# Fitting a nanobody to a DUF721 domain-containing protein

A protein surface that mixes charged side chains, hydrophobic groups and exposed backbone is an awkward thing to bind. A partner has to cover the greasy parts while replacing the hydrogen bonds that polar groups would otherwise make with water. That was the problem posed by this target, a DUF721 domain-containing protein from a Planctomycetota bacterium.

Target sequence: MGDPTRAGDLLKGIIREVKAESRRGDLVDALEQVLGEQQSTHCTVRGFRSGKLVVEVDSSPLYAELSGFRREEIRERMNEILTKRKVASITFRMGGTGHV

Starting nanobody: EVQLVESGGGLVQPGGSLRLSCAASGRTFSINLMAWFRQAPGQEREFVAGINLYRDKTLYADSVRGRFTNSRDNSKNTLYLQMNSLRAEDTAVYYCAADEGIRLGPYFLASHFKYWGQGTLVTVSS

Predicted structure:
């Protein structure tokens, strides 16, 4: 089943017009698919540069789970979904602390 | 890197309407979240309305749902807040906020926003 127009529509606007090839939308879609809706509600993608994905997490128990046990699983599963680029590493951070 | 300037505040009668604008300049291509917050005298800043540009989805605080409409003009890097059926309790300084992160969840908190405008005053009074 091909993707509907969902990802393309989400890339419109201020950021999308300049960064069409960045495909930040596909990174977020892949991460959501791996984490599921409940865990995703606690996450913010802060950046993706040189294959390094930075994700802020606003739940301490979830942060411990993702950063301690699931980092490589998440990376690998995202890369199975992503078709044009790969995530080389994921950094998880607690929200509101050290996020700059 | 990103500057936000609000405009459109003023004095309006109860039941009236007002349209706020937030013009973004600078490195706006990196912005994925935009929102309006407000702060009344003696109160903490509270969320009003926000948009996840990645999701093309707008969220509203319960207190304004049905009365306020968030919208944007991509060609002008501008976020609008159409405020209808204004009430005295809507009196506040309204702030525009923006951030480079892409939220995966449905909640917008002030801590999620790096960039803030200086605010525009809305007064609802007879």
């Amino acid at each position: 089943m091909g993707d509907p127009t969902r990802a393309g529509d989400l890339l419109k606007g201020i950021i999308r017009e300049v960064k069409a090839e960045s495909r930040r939308g596909d990174l977020v879609d892949a991460l959501e698919q791996v984490l599921g809706e409940q865990q995703s509600t606690h996450c913010t993608v802060r950046g993706f540069r040189s294959g390094k994905l930075v994700v802020e997490v606003d739940s301490s128990p979830l942060y411990a789970e993702l950063s301690g046990f699931r980092r490589e699983e998440i990376r690998e599963r995202m890369n199975e979904i992503l078709t044009k680029r790969k995530v080389a590493s994921i950094t998880f951070r607690m929200g509101g602390t050290g996020h700059v | 890197e990103v500057q936000l300037v609000e405009s459109g505040g003023g004095l309006v009668q109860p039941g009236g309407s007002l349209r706020l604008s937030c013009a973004a300049s600078g490195r706006t291509f990196s912005i994925n979240l935009m929102a309006w917050f407000r702060q009344a005298p003696g109160q903490e800043r509270e969320f009003v309305a926000g948009i996840n540009l990645y999701r093309d989805k707008t969220l509203y605080a319960d207190s304004v749902r049905g009365r306020f409409t968030n919208s944007r003009d991509n060609s002008k890097n501008t976020l609008y807040l159409q405020m209808n059926s204004l009430r005295a309790e809507d009196t506040a300084v309204y702030y525009c906020a923006a951030d480079e992160g892409i939220r995966l969840g449905p909640y917008f908190l002030a801590s999620h926003f790096k960039y803030w405008g200086q605010g525009t005053l809305v007064t609802v009074s007879s």

Every structure here was predicted, and every effect on binding was computed from those models rather than measured. Residues are numbered sequentially along each chain, without an antibody numbering scheme, and CDR1 to CDR3 are the nanobody's binding loops.

## Step 1: D99Q + L104Y

In CDR3, Asp99 formed a salt bridge with target Arg46. The binder's Leu104 lay against target Val28, Leu31, Glu32 and Ser40, and touched Cys43, pairing with its backbone.

In summary, the prediction was a setback. No reliable binding arrangement emerged; the lost charge or the bulky ring could have been responsible.

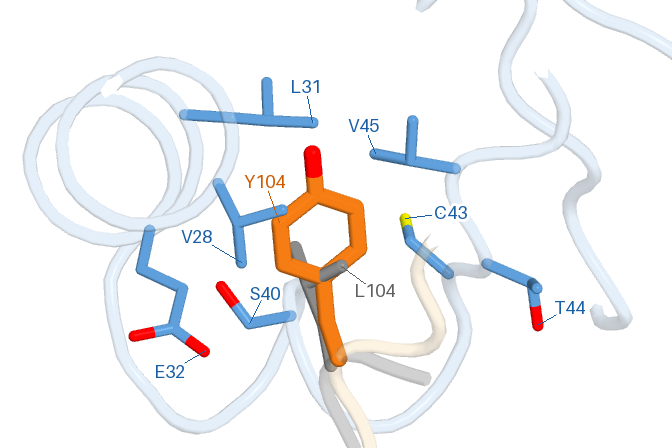
L104Y overlaid on the earlier pose near target Val28, Leu31 and Cys43, with the old side chain gray, the new one orange and target residues blue. In every panel, a dashed line is a polar contact in that particular model; the text counts only contacts that most of the models share.

## Step 2: I31L + Y107S

Neither Ile31 in CDR1 nor Tyr107 in CDR3 had a consistent partner on the target.

With these substitutions, the predicted hold tightened, and the variant became the running best. The new Leu31 stayed out of contact, Ser107 grazed target Thr41, and the binder's Leu104 gained packing against target Val45. CDR3 may have settled better, though neither substitution can be credited alone.

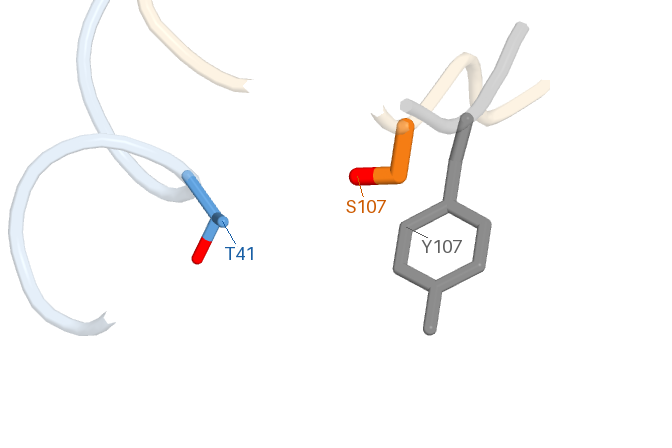
Y107S beside target Thr41.

## Step 3: G101R + L104D

Gly101 of CDR3 skimmed the target strand from Thr44 to Arg46, while the binder's Leu104 sat between that strand and the helices.

The computed verdict on binding was strongly unfavorable. The complex could not be modelled with confidence. Burying a carboxylate among hydrophobic groups is probably costly, and arginine may not fit where glycine did.

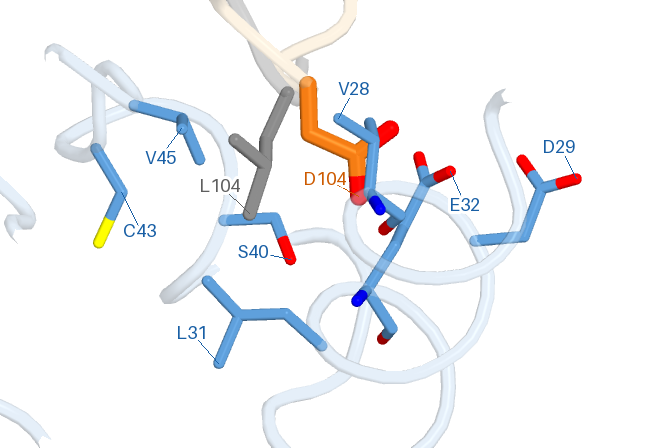
L104D overlaid on the earlier pose among target Val28, Leu31, Glu32 and Val45.

## Step 4: Y54T + R55N

In CDR2, Tyr54 covered target Arg24, Gly25 and Val28 and hydrogen-bonded to the Arg24 backbone. Its neighbor Arg55 touched target Val28 and formed salt bridges with Asp29 and Glu32.

Predicted affinity was severely compromised. No dependable pose remained, plausibly because two short, neutral side chains could not replace the ring and the positive charge together.

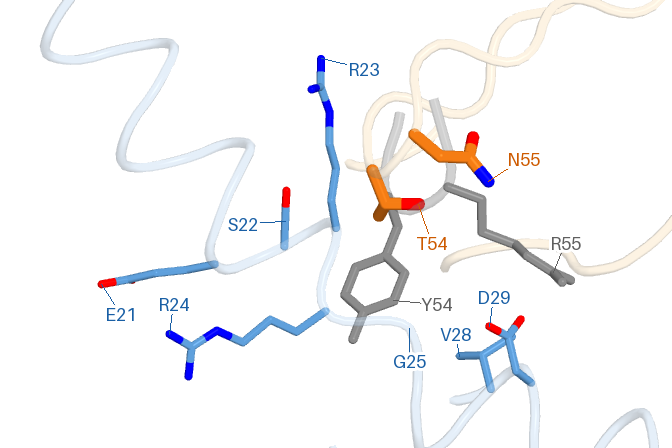
Y54T + R55N overlaid on the earlier pose near target Arg24, Val28 and Asp29.

## Step 5: F29R + Y54P + S107G

The binder's Tyr54 was again removed from the target helix, along with CDR1's Phe29, now without steady contacts, and CDR3's Ser107, which brushed target Thr41.

The swap left a design expected to bind much like the running best, and it was not kept. Among the new residues, only Pro54 reached the target, grazing Gly25, while the binder's Pro106 gained packing on target Thr41. This tolerance suggests that losing Arg55 mattered more in the previous step.

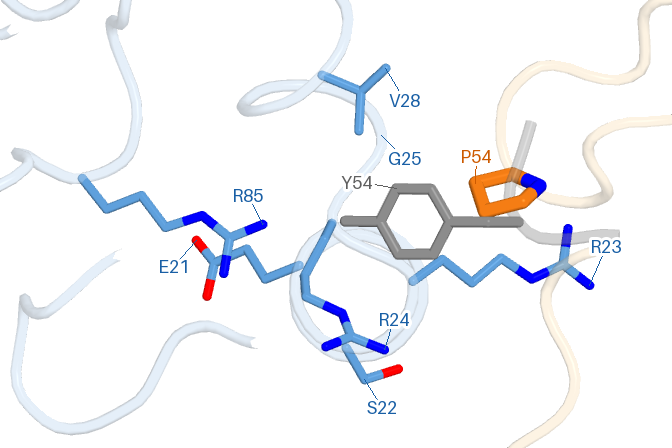
Y54P near target Arg24, Gly25 and Val28.

## Step 6: R103S

Arg103 in CDR3 hydrogen-bonded to target Thr44 and to the backbones of Thr41 and Cys43.

The modelled result was a setback, with no convincing pose. Serine can form hydrogen bonds, but it probably lacks the reach and multiple donors needed to span these partners.

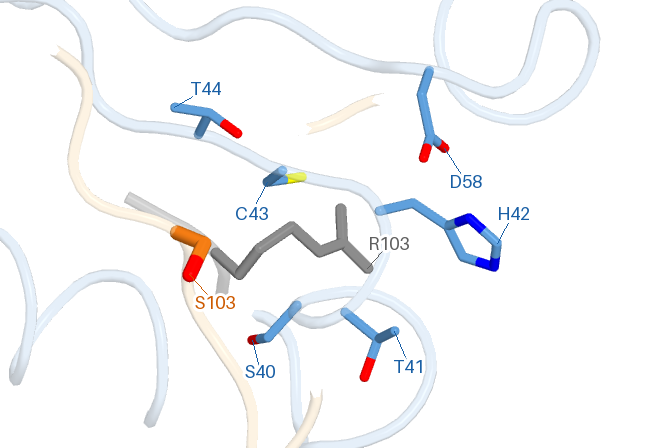
R103S near target Thr41, Cys43 and Thr44.

## Step 7: N32R

Asn32 in CDR1 made no lasting contact with the target.

With N32R, the computed grip tightened, giving a new running best. The arginine sat near target Arg24, a like charge, and the binder's Arg55 lost its packing on target Val28. These contacts do not explain the gain.

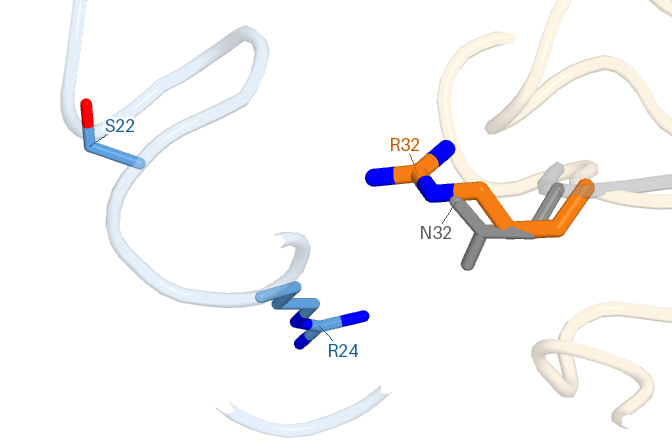
N32R near target Ser22 and Arg24.

## Step 8: I102V + S111N

In CDR3, Ile102 rested on target Arg24 and Val28 and paired with the Val45 backbone. The binder's Ser111 had no regular partner.

The predicted effect on binding was unfavorable. The pose shifted, and the new Asn111 met target Gly98. Val102 kept the backbone bond and its contact with target Val28 but lost Arg24, so isoleucine's extra carbon may have been useful.

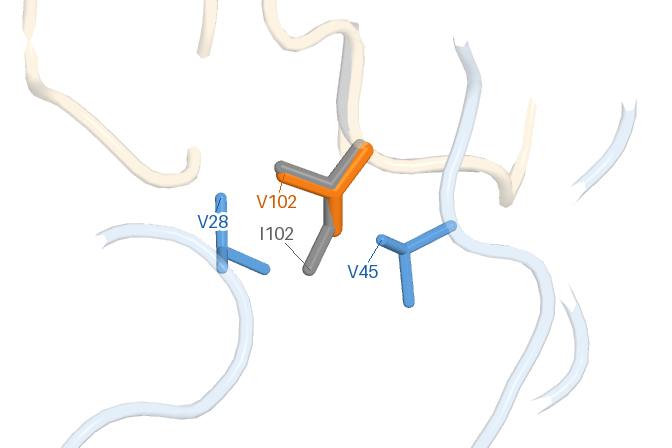
I102V near target Val28 and Val45, with the old binder overlaid on the new pose.

## Step 9: S111R

Here CDR3's Ser111, still without a steady contact, was changed alone.

Expected affinity fell. Yet Arg111 formed a salt bridge with target Asp58 and a backbone hydrogen bond with target Gly98. The contacts leave the loss unexplained, a reminder that adding a salt bridge does not guarantee a better interface.

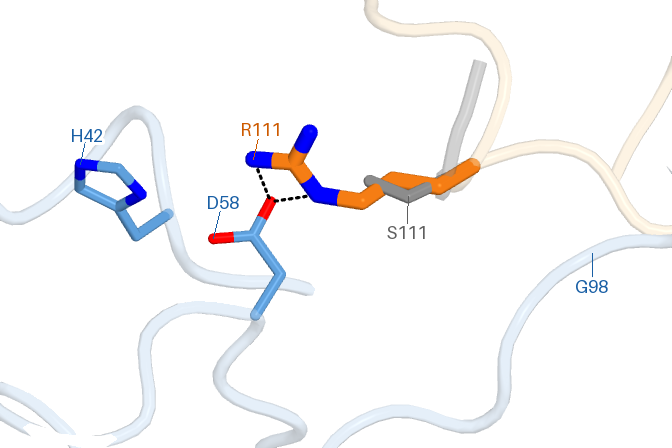
S111R near target His42, Asp58 and Gly98.

## Step 10: G105R + S111Y

Gly105 in CDR3 lightly touched target Ser40 and Thr41, while the binder's Ser111 was unengaged.

With both swapped, the nanobody was predicted to be a far weaker binder and could not be placed reliably. The loop may need glycine's small size or flexibility, although the tyrosine could also have contributed.

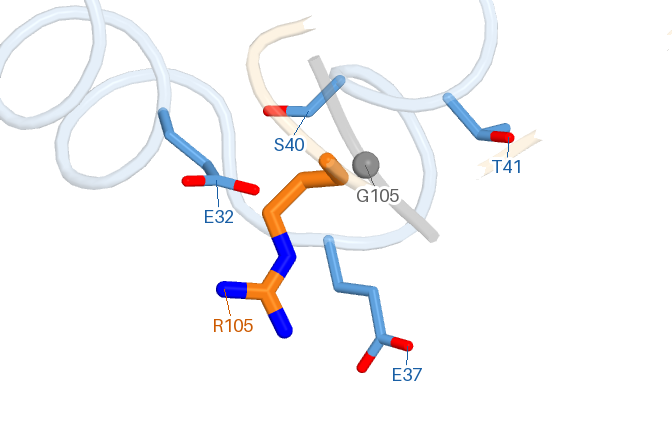
G105R overlaid on the earlier pose near target Ser40 and Thr41.

## Step 11: L104Q + S107H

The binder's Leu104 nestled against target Val28, Leu31 and Cys43, and its Ser107 skimmed target Thr41.

The calculation pointed to a large setback, without a trustworthy pose. Glutamine is close to leucine in size, so its polar amide is a likely culprit, but histidine's effect cannot be separated.

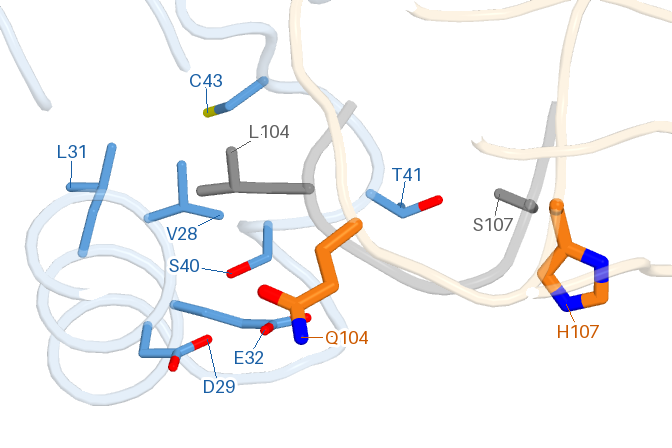
L104Q + S107H overlaid on the earlier pose near target Val28, Leu31 and Thr41.

## Step 12: P106D + S111R

Neither Pro106 nor Ser111, both in CDR3, held a steady contact in the running best.

With this pair, the modelled hold tightened, and both were carried forward. Arg111 packed against target Asp58 and formed a salt bridge with it, while the new Asp106 found no stable partner. Since S111R alone had fared worse, P106D made the difference in this setting, perhaps by changing the loop's shape or balancing its charge.

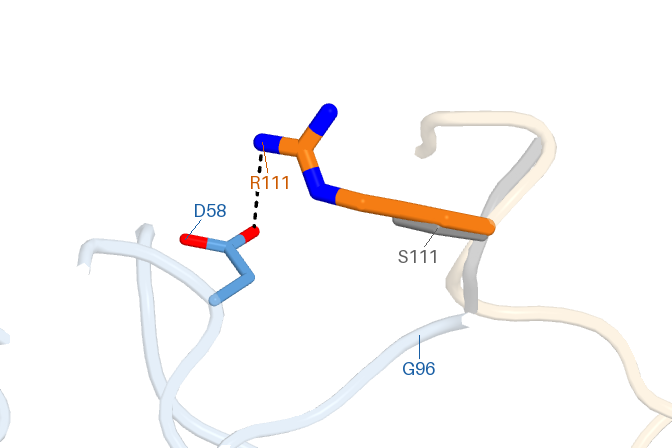
S111R near target Asp58 and Gly96, with the old binder overlaid on the new pose.

## Step 13: L53E + R55H

In CDR2, Leu53 had no consistent contact, whereas Arg55 paired with the target acids Asp29 and Glu32.

The computed call was strongly unfavorable. His55 lost both salt bridges, and Glu53 only grazed target Arg23, although the binder's Tyr54 gained a hydrogen bond to target Asp29. Histidine, shorter and mostly uncharged, was probably a poor match for the acidic helix.

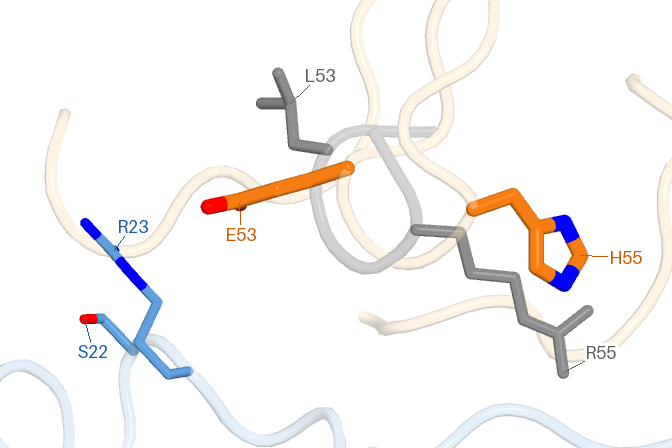
L53E + R55H near target Ser22 and Arg23, with the old binder overlaid on the new pose.

## Step 14: L104G + R111V

Within CDR3, Leu104 covered the patch around target Val28 and Leu31, and Arg111 engaged target Asp58.

Modelled affinity dropped sharply, and no credible pose was found. Glycine would leave the hydrophobic patch uncovered, and valine cannot form a salt bridge.

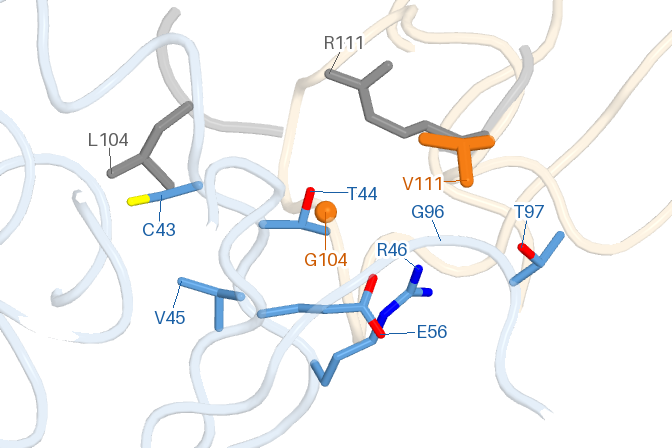
L104G + R111V overlaid on the earlier pose near target Cys43, Val45 and Gly96.

## Step 15: L104T

This time the binder's Leu104, touching target Val28, Leu31, Glu32, Ser40 and Cys43, was replaced alone.

Threonine produced a far weaker predicted binder with no settled pose. Being shorter, polar and branched near the backbone, it probably could not fill leucine's space. This step isolated the importance of the position.

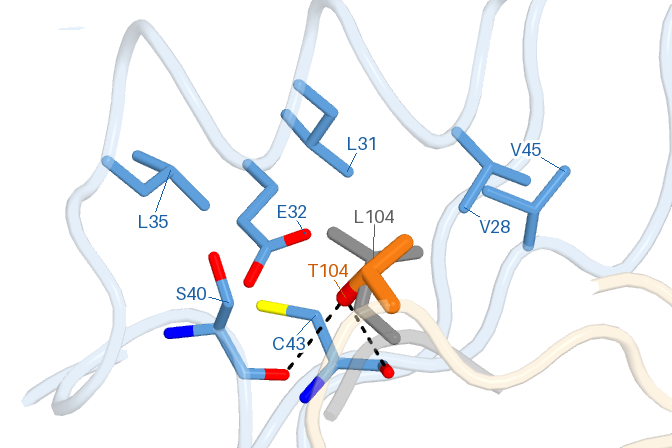
L104T among target Val28, Leu31, Cys43 and Val45.

## Step 16: D99N

Asp99 in CDR3 still formed its salt bridge with target Arg46.

The prediction amounted to a major setback, leaving the binder's placement uncertain. Asparagine keeps nearly the same shape while removing the charge, which suggests that the charge was what mattered.

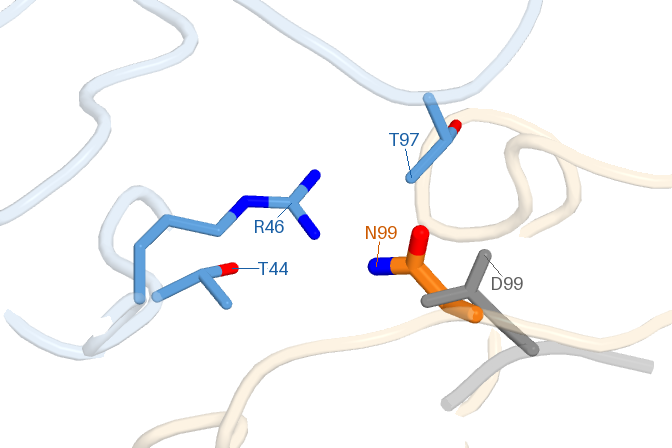
D99N near target Thr44 and Arg46.

## Step 17: D99S + R111S

The binder's Asp99 and Arg111 formed salt bridges with target Arg46 and Asp58, respectively.

With two serines, the expected hold loosened greatly, and no reliable complex emerged. Given the result for D99N, losing the acid may have been enough.

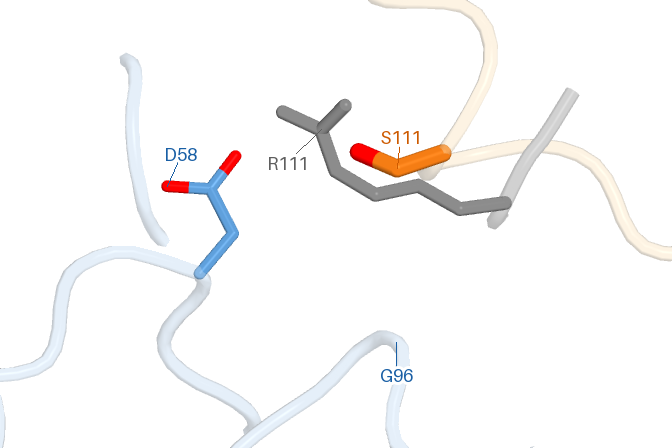
R111S near target Asp58 and Gly96.

## Step 18: D99V + E100I

Both CDR3 acids faced target Arg46, with Asp99 forming the salt bridge and Glu100 just reaching it.

Binding was again computed to be much less favorable, with no clear pose. Two hydrophobic side chains presumably left the target's arginine without a countercharge.

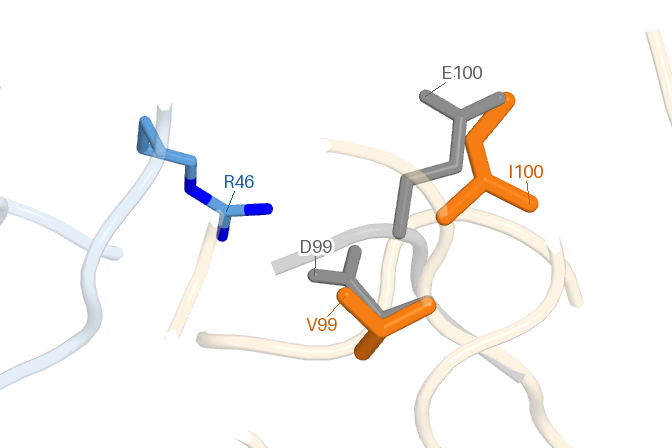
D99V + E100I overlaid on the earlier pose beside target Arg46.

## Step 19: Y54F + S107Y + R111S

On the binder, Tyr54 now rested only on target Val28, Ser107 brushed target Thr41, and Arg111 paired with target Asp58.

Predicted affinity improved, and this became the running best. In a shifted pose, Phe54 lay against target Glu21, Arg24 and Gly25. The restored Tyr107 packed against target Thr41 and Asp58 and hydrogen-bonded to His42, Asp58 and the Thr41 backbone, while the restored Ser111 bonded to the backbone of target Gly96.

The binder's Arg32 also gained a salt bridge with target Glu21, and its His112 gained a backbone hydrogen bond to target Arg46. The benefit may have come from this broader reseating, so no single substitution earns the credit.

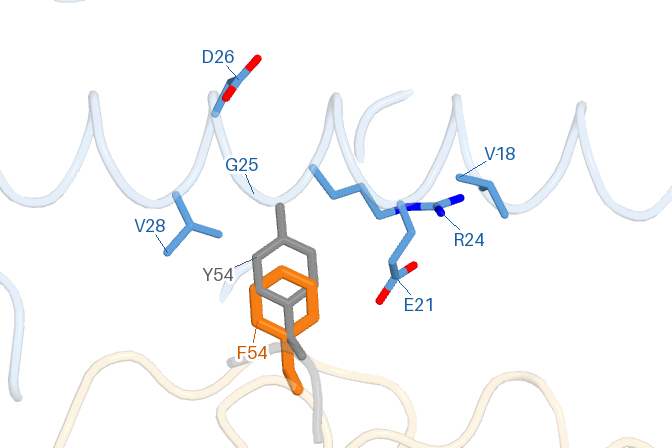
Y54F near target Glu21, Arg24 and Gly25.

## The resulting design

The design from step 19 was the best overall, with predicted binding far better than the start. It carried I31L + N32R + Y54F + P106D, since positions 107 and 111 had returned to their original residues.

Final sequence: EVQLVESGGGLVQPGGSLRLSCAASGRTFSLRLMAWFRQAPGQEREFVAGINLFRDKTLYADSVRGRFTNSRDNSKNTLYLQMNSLRAEDTAVYYCAADEGIRLGDYFLASHFKYWGQGTLVTVSS

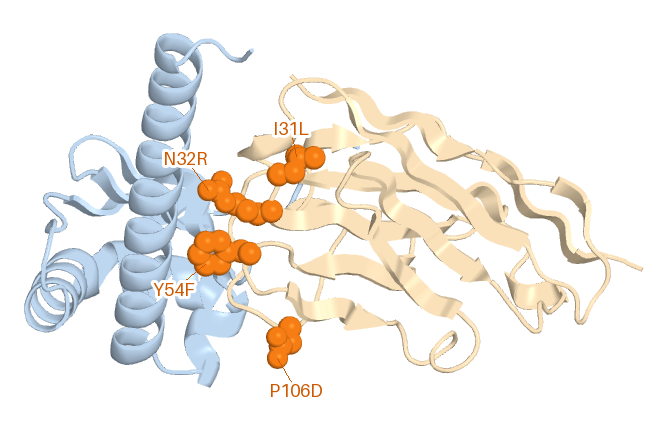
The final complex, with the target pale blue, the binder pale orange and side chains that differ from the start as orange spheres.

## What this target wants from a binder

The predictions favor a CDR3 that pairs its backbone with the target strand at Cys43 and Val45. On the binder, they favor leucine at 104 for the hydrophobic patch, aspartate at 99 for target Arg46, and arginine at 103 for its far-reaching hydrogen bonds. Each of these was supported by a single substitution. Evidence from combined substitutions also favors keeping the binder's Ile102 and Gly105, along with Arg55 facing the acidic side of the target helix.

Binder positions 54, 107 and 111 were more dependent on context. The best model used phenylalanine, tyrosine and serine there, with arginine at 32 and aspartate at 106, so these edges look worth varying in combination. The predictions argue against neutralizing position 99, shortening the arginines at 55 and 103, or putting a small or polar side chain at 104.